Substitutions in a nanobody designed against a DUF1987 domain-containing protein

The target is a DUF1987 domain-containing protein from a Bacteroidales bacterium.

Target sequence: MKDLRIEGTKYTPEIIFDCTNKHFSISGNSRPENADAFFKEVFNWFEINGEEVMKLDAVGLIIDLEYFNSSSSKQILNILYKLEYLNPNNTVIKWYYDDEDEEILDAGKEFEEVTSLSFEFHKKR

Starting nanobody, numbered sequentially: QVQLVESGGGLVQAGGSLRLSCAASGSIFRGNLMGWYRQAPGKQRELVAAILLKGFIDYADSVKGRFTISRDNAKNTVYLQMNSLKPGDTAVYYCNLELIVYPGSEDYWGQGTQVTVSS

This is the structural model for those sequences.
């Protein structure tokens, strides 16, 4: 049982996956030069901790991104499909968006349409 | 399972425009990346443009500002508007659909449509 904790930068998001405290978040900005390489650590974490994620009675994944590029959007969708596989019935995607940022809200709605996961849309103040 | 039908290729003079279309048939219930690749004789197939959903777009550097990709999700159809065409754009253009599945993906390809740009 091991947390995933990646510090955010100007170009890459903060990522916290903590099964013990049931805290899952991806926040900040995501435009890594190589999205496959950056997110590899996230998918490695799922390989190690997948059975523990399966056992959780609640997974609330906070998505709070101010910006993400197309390569990141593919990786985010893969994370959503991983959670759909591991724990579909107890996973809720908590999608945060700025009221003035229609693109982020629209992206969340499109991800909702292509997954079977429950979404909550949270407007930032 | 998924079939892709391209149209819109042809012969055009340098500086001209063409619009490619690619319609996907079949049941598509998961997220997917659609796009265009091209292959000139004796060269490897290269990405031209790709679109995930409505707003996540990648372009090859050689076509930025000249080509525009767009997508109609209701019709599962992707379009490539090609402006200011150059002889170096001459190639067979292939439609691609990458169905996003964990842990990998499934790729589907069209038969290709010829674009020829005369100088």
């Amino acid at each position: 049982m091991k947390d995933l904790r990646i510090e955010g930068t100007k170009y890459t998001p903060e990522i916290i996956f903590d099964c013990t405290n049931k805290h899952f978040s991806i926040s900040g900005n995501s435009r890594p030069e190589n999205a496959d390489a950056f997110f590899k650590e996230v998918f490695n974490w799922f390989e190690i901790n997948g059975e523990e994620v399966m056992k959780l009675d609640a997974v609330g994944l906070i998505i709070d991104l101010e910006y993400f590029n197309s390569s990141s959007s593919k990786q985010i969708l893969n994370i959503l499909y991983k959670l759909e596989y591991l724990n579909p019935n107890n996973t809720v995607i908590k999608w945060y968006y700025d009221d003035e940022d229609e693109e982020i809200l629209d992206a969340g709605k499109e991800f909702e349409e292509v997954t079977s996961l429950s979404f909550e849309f949270h407007k930032k103040r | 399972q998924v079939q892709l039908v391209e149209s819109g290729g042809g012969l055009v003079q340098a500086g001209g425009s063409l619009r490619l279309s690619c319609a996907a048939s079949g049941s598509i219930f998961r997220g997917n990346l659609m796009g265009w690749y091209r292959q000139a004789p004796g060269k490897q197939r290269e990405l031209v443009a790709a679109i995930l959903l409505k707003g996540f777009i990648d372009y090859a550097d050689s076509v930025k500002g000249r080509f525009t990709i767009s997508r109609d999700n209701a019709k599962n159809t992707v379009y490539l508007q090609m402006n200011s065409l150059k002889p170096g754009d001459t190639a067979v253009y292939y439609c691609n659909l990458e169905l996003i599945v964990y842990p990998g993906s499934e790729d589907y390809w069209g038969q290709g449509t010829q674009v020829t740009v005369s100088s």

All structures and effects on binding are computed, not measured, and come from assessing the interfaces of predicted complexes.

Trial 1, Leu52Met + Asp58Ser + Ile100Thr, is predicted to impair binding severely relative to the starting design. Originally, binder Leu52 rests on target Ser73 and Lys74, binder Asp58 hydrogen-bonds to target Ser70, and binder Ile100 lies against target Leu77, Asn78 and Tyr81. Threonine may be too small and polar for that largely hydrophobic patch, but the variant cannot be placed reliably, and the three effects are inseparable.

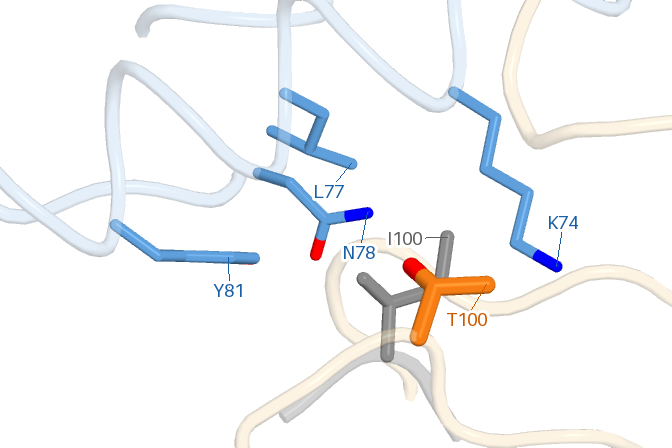
Ile100Thr overlaid on the earlier pose, with the old side chain gray, the new one orange, and target Lys74, Leu77, Asn78 and Tyr81 blue. In every panel, a dashed line is a polar contact in that particular model; a bond that most other predictions lack is treated as absent in the text.

In trial 2, Gly31Phe + Phe56Asn gives much lower predicted affinity, with no dependable binding mode. In the running best, the backbone of binder Gly31 hydrogen-bonds to target Tyr81, while Phe56 in CDR2 covers target Phe68, Ser70, Ser73 and Ala107. Losing that ring or crowding CDR1 could each be responsible.

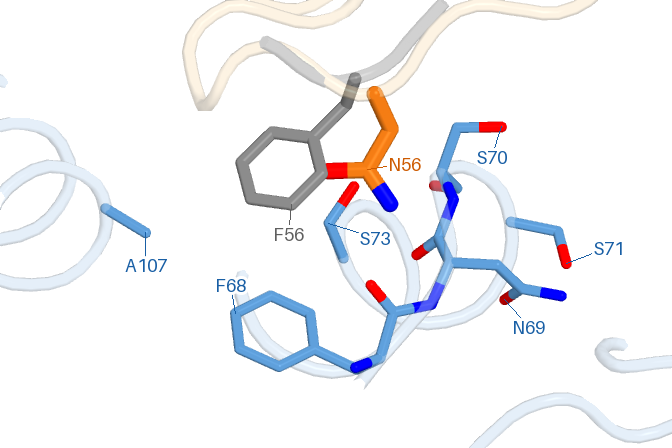
Phe56Asn overlaid on the earlier pose, near target Phe68, Ser70, Ser73 and Ala107.

Trial 3, Arg30Phe + Leu52Lys, is strongly disfavored by the calculation, and its pose is uncertain. Phenylalanine cannot reproduce the salt bridge from binder Arg30 to target Glu84. Lysine would replace a nonpolar neighbor of target Lys74 with a like charge, which may add repulsion.

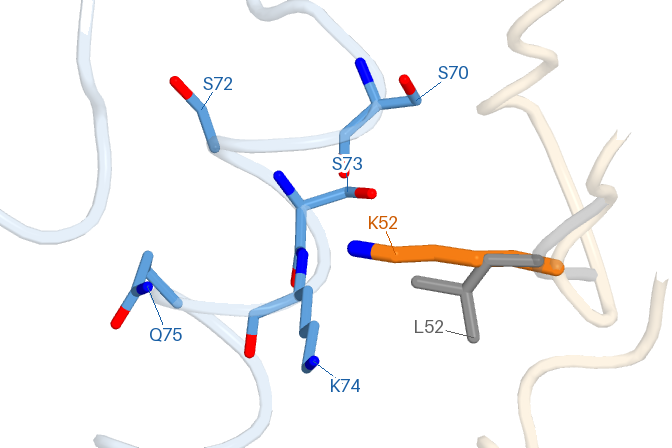
Leu52Lys overlaid on the earlier pose, beside target Ser73 and Lys74.

Trial 4, Leu52Val + Phe56Leu + Glu98Asp, lowers predicted affinity. All three side chains shrink, which could loosen CDR2 packing around target Ser73 and strain the salt bridge from binder Glu98 to target Lys74. The model is too uncertain to confirm this.

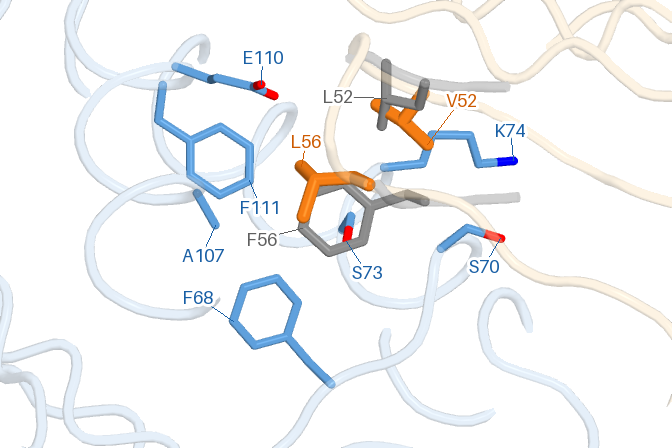
Phe56Leu and Leu52Val with target Phe68, Ser73, Lys74 and Phe111.

Leu52Ile, in trial 5, leaves predicted affinity essentially unchanged and is not kept. Both isomers touch target Ser73 and Lys74, consistent with their similar size and hydrophobicity. The starting design remains the running best.

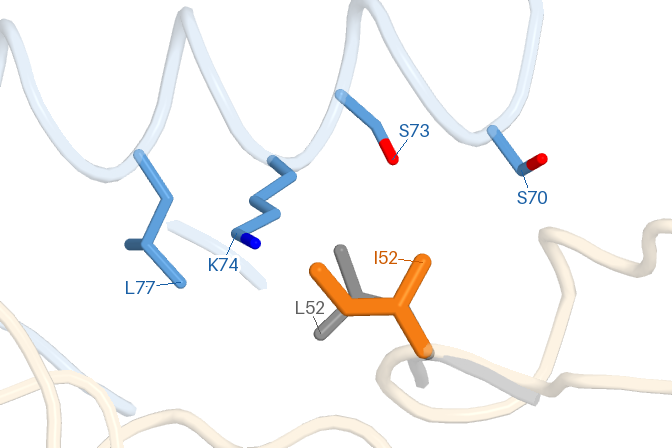
Leu52Ile with target Ser70, Ser73, Lys74 and Leu77.

The calculation for trial 6, Arg30His + Ile57Asp + Tyr102Arg, disfavors the variant and yields no trustworthy pose. The binder gives up the arginine that pairs with target Glu84 and the tyrosine that meets target Phe43, Tyr81 and Lys82. Binder Ile57 only grazes target Ser70, although a charge there could also matter.

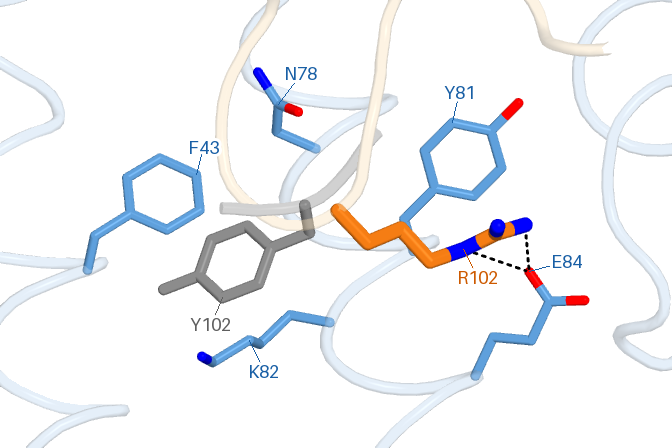
Tyr102Arg with target Phe43, Tyr81 and Lys82.

Trial 7, Gly55Arg + Ile100Phe, is predicted to improve binding and becomes the running best. Where glycine has no stable contact, binder Arg55 lies on target Ala107 and forms a salt bridge with Glu110. In CDR3, Phe100 retains target Leu77 and Tyr81 and trades Asn78 for Lys74. Binder Leu53 also reaches target Val114, and binder Tyr102 exchanges target Phe43 for Tyr85. Both charge pairing and the broader aromatic surface may contribute.

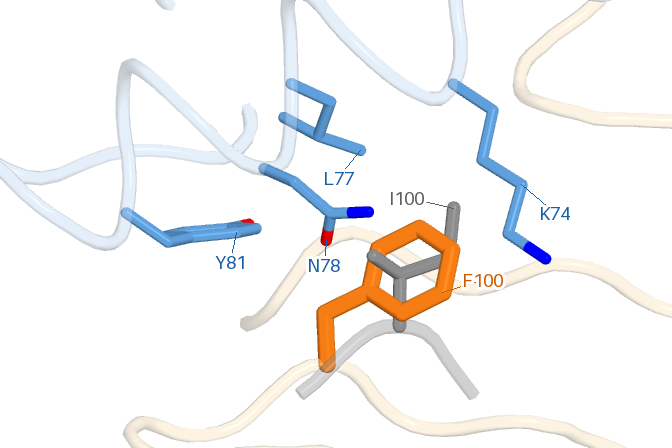
Ile100Phe with target Lys74, Leu77, Asn78 and Tyr81.

With Lys54Arg + Phe56Asn in trial 8, predicted affinity is lower. Binder residue 54 swaps a backbone hydrogen bond to target Glu110 for salt bridges to Glu110 and Glu113. Binder Asn56 hydrogen-bonds to target Ser73 but loses the ring's contacts with target Phe68 and Phe111. The added polar interactions apparently fail to compensate for what is lost.

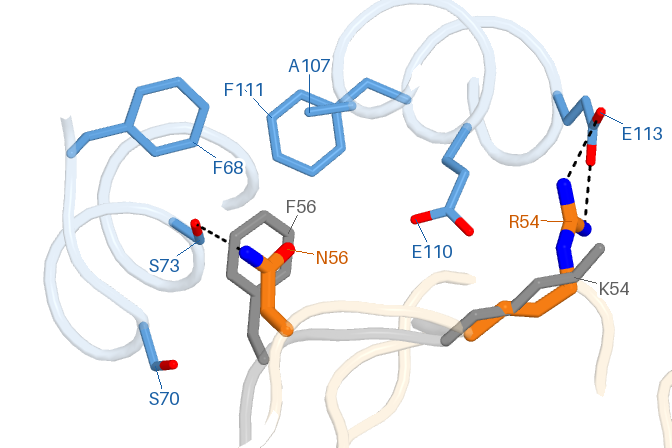
Phe56Asn and Lys54Arg with target Phe68, Ser73, Glu110, Phe111 and Glu113.

Trial 9, Arg30Met, is predicted to impair binding. The CDR1 arginine lies along target Tyr81 and pairs with Glu84, whereas methionine merely brushes target Val114. This single substitution suggests that a long side chain is insufficient here without the charged tip.

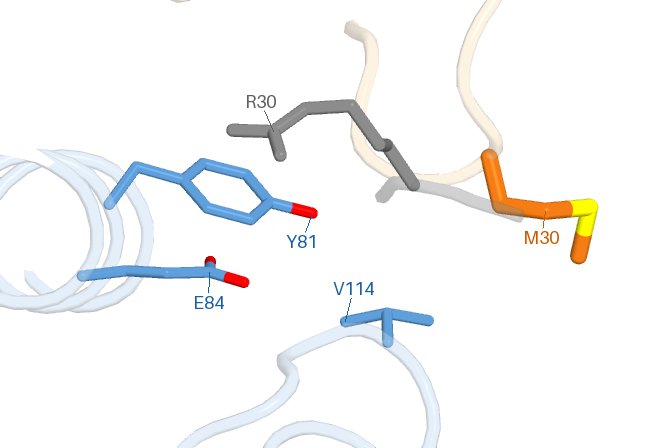
Arg30Met with target Tyr81, Glu84 and Val114.

Trial 10, Leu33Glu + Tyr102His, is favored by the calculation, and both substitutions are carried forward. Binder Glu33 turns a marginal contact with target Lys74 into a salt bridge, while binder His102 keeps the tyrosine's packing against target Lys82 and Tyr85. Binder Lys54 also gains a salt bridge to target Glu113. The new charge pairs are a plausible cause, though neither substitution is tested alone.

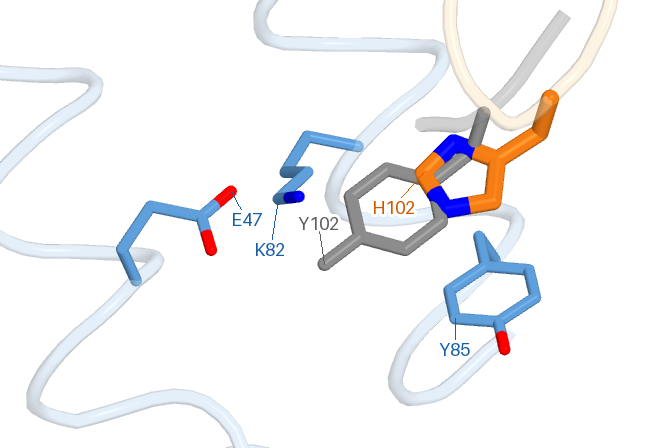
Tyr102His with target Glu47, Lys82 and Tyr85.

In trial 11, Asn32Leu lowers predicted affinity. Neither side chain at this CDR1 position contacts the target consistently. Binder Arg55 loses packing against target Glu110, but the contacts offer no clear explanation.

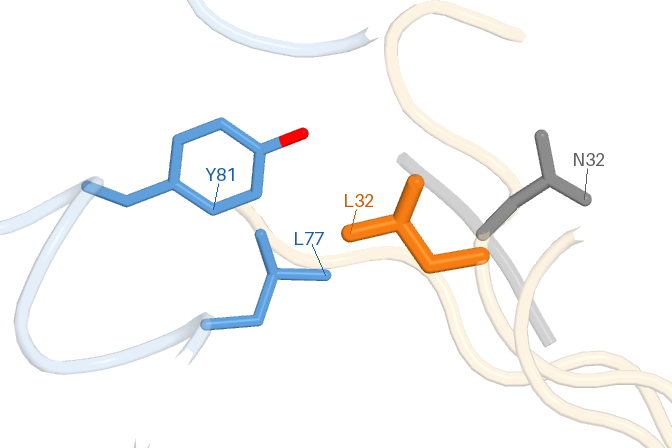
Asn32Leu with target Leu77 and Tyr81.

Trial 12, Leu53Ser + Asp58Lys + His102Tyr, is predicted to impair binding greatly, leaving no well-defined complex. Tyrosine is accommodated at binder position 102 in earlier designs, and binder Asp58 has no persistent contact in the running best. Suspicion therefore falls on the loss of binder Leu53 from target Phe111 and Val114, although the charge reversal may contribute.

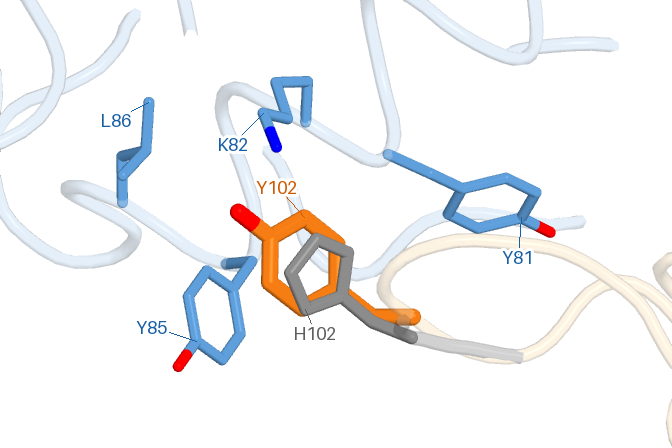
His102Tyr overlaid on the earlier pose, near target Tyr81, Lys82, Tyr85 and Leu86.

For trial 13, Gly31Ile + Asn32Leu + Ser105Asn, predicted affinity is higher, making it the running best. Binder Ile31 preserves the backbone hydrogen bond to target Tyr81, and two previously unengaged binder positions join in: Leu32 settles against target Leu77, Asn78 and Tyr81, and Asn105 hydrogen-bonds to target Asn78. Binder Phe100 leaves target Lys74 and Leu77 for Lys82. Since Asn32Leu alone is disfavored, its effect appears to depend on the accompanying substitutions.

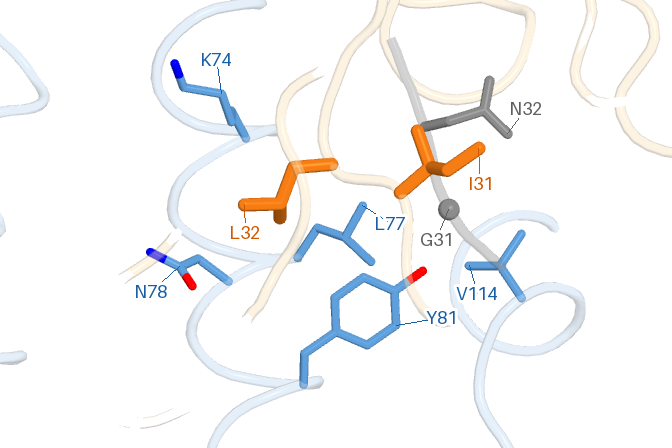
Gly31Ile and Asn32Leu with target Leu77, Asn78, Tyr81 and Val114.

Trial 14, Leu53Asp, is disfavored by the calculation. The CDR2 leucine nestles against target Glu110, Phe111 and Val114, whereas aspartate loses this packing and brings a negative charge close to Glu110. Repulsion and lost hydrophobic contact probably both count. Binder Phe56 also parts from target Phe68.

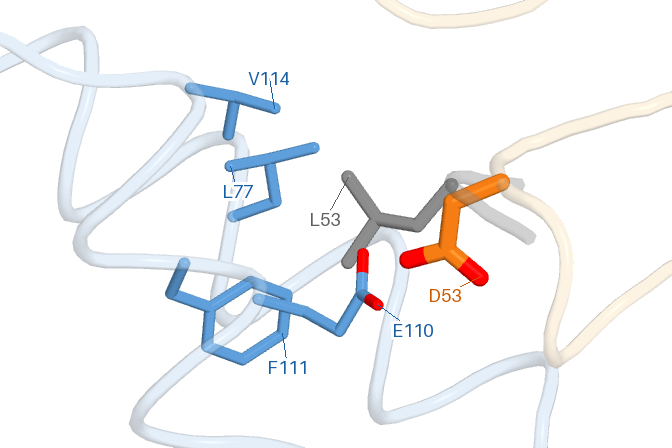
Leu53Asp with target Leu77, Glu110, Phe111 and Val114.

In trial 15, Leu52Ile is predicted to improve binding and is retained. Leucine now touches target Ser73, Lys74 and Leu77; isoleucine keeps only Lys74, and binder Leu53 takes over the contact with target Leu77. Binder Ile31 loses its backbone hydrogen bond. These contacts do not obviously explain the gain, but the contrast with trial 5 suggests that the surrounding residues determine which isomer fits better.

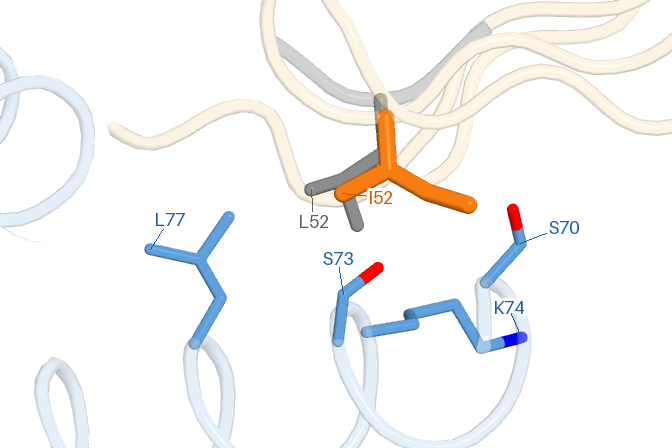
Leu52Ile beside target Ser73, Lys74 and Leu77.

Predicted affinity in trial 16, Leu53Phe + Phe100Glu, is far lower. Binder Phe53 keeps the leucine's hydrophobic partners but not target Glu110, and binder Glu100 gains a salt bridge to target Lys82 while losing Tyr85. Elsewhere, binder Arg30 loses its links to target Glu84 and the Val114 backbone, and binder Lys54 its backbone hydrogen bond to target Glu110. The added bulk, the added charge or both seem to unsettle neighboring anchors.

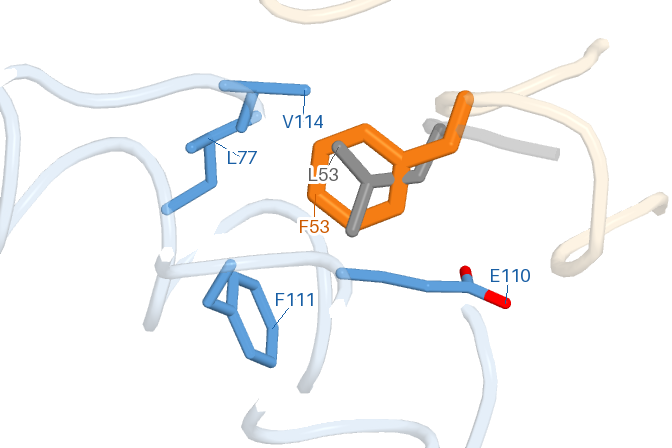
Leu53Phe with target Leu77, Glu110, Phe111 and Val114.

Trial 17, Phe100Ile + His102Phe, is heavily disfavored by the calculation. Binder Phe100 spans target Tyr81, Lys82 and Tyr85, whereas isoleucine reaches only Tyr81. Binder Phe102 meets target Phe46, Gly50, Tyr85 and Leu86 but cannot make the histidine's hydrogen bond to target Lys82. Its wider nonpolar contact apparently does not offset these losses.

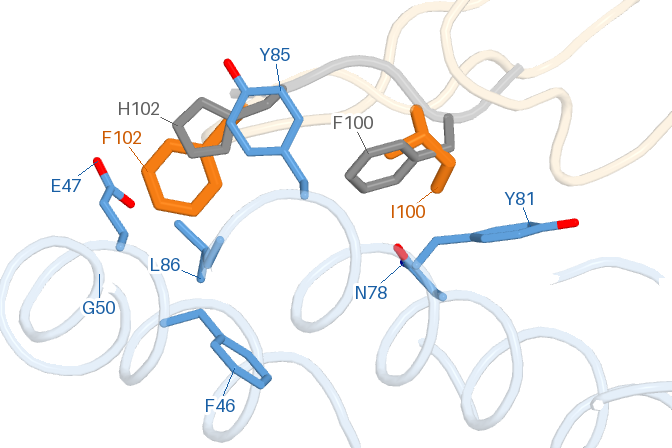
His102Phe and Phe100Ile with target Phe46, Tyr81, Tyr85 and Leu86.

Trial 18, Arg55Lys + Ile57Val, makes no appreciable difference to predicted binding and is not adopted. Binder Arg55 pairs with target Glu103 and Glu110 and lies across Asp106 and Ala107, whereas lysine only leans on target Glu110. Binder residue 57 loses its backbone hydrogen bond to target Ser70, and binder Phe56 shifts from target Phe111 to Ala107. The contacts do not explain why these losses cost so little.

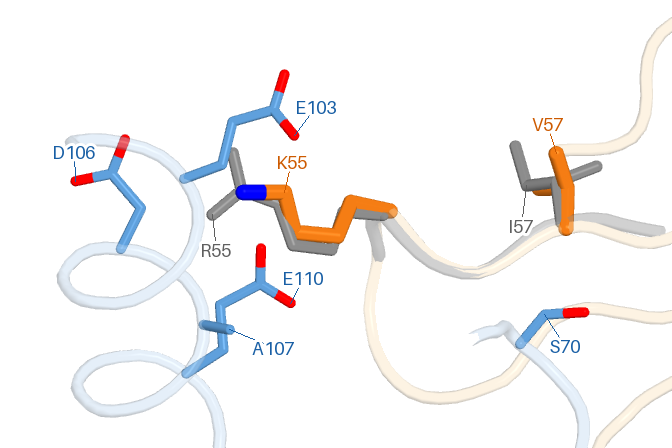
Arg55Lys and Ile57Val with target Ser70, Glu103, Asp106, Ala107 and Glu110.

The best design overall comes from trial 15 and carries Gly31Ile + Asn32Leu + Leu33Glu + Leu52Ile + Gly55Arg + Ile100Phe + Tyr102His + Ser105Asn. Its interface is modelled with confidence, and its predicted affinity is far higher than at the start.

Final sequence: QVQLVESGGGLVQAGGSLRLSCAASGSIFRILEMGWYRQAPGKQRELVAAIILKRFIDYADSVKGRFTISRDNAKNTVYLQMNSLKPGDTAVYYCNLELFVHPGNEDYWGQGTQVTVSS

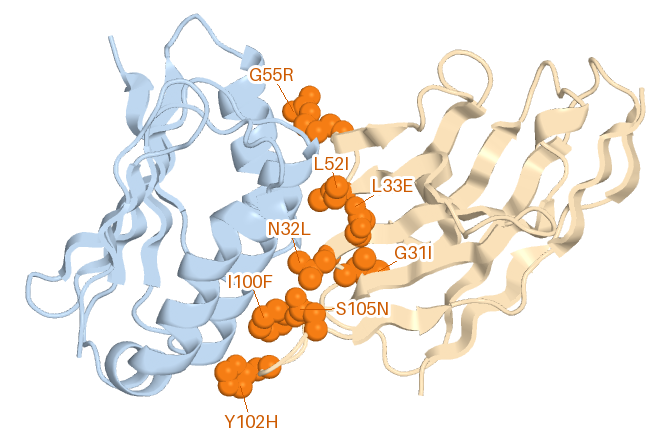
The final complex, with the target pale blue, the binder pale orange and side chains that differ from the start as orange spheres.

The predictions favor a binder that covers the exposed hydrophobic residues of the target's helices and pairs with the charges around them. Single substitutions give the clearest support to binder Arg30 against target Tyr81 and Glu84, binder Leu53 against target Leu77, Phe111 and Val114, and, in the later background, binder Ile52 beside target Lys74. Combined substitutions point to aromatic rings at binder position 56, facing target Phe68 and Phe111, and position 100, facing target Tyr81 and Tyr85. They also support acids at binder positions 33 and 98 around target Lys74, and arginine or lysine at 55 near target Glu110. Binder Leu32, His102 and Asn105 extend the interface along target Leu77 to Tyr85, though each is favored only in combination.

The calculations argue against placing like charges near target Lys74 or Glu110, removing binder Arg30, or exchanging the hydrophobic side chains at binder positions 53, 56 and 100 for polar ones, even where a new hydrogen bond or salt bridge results.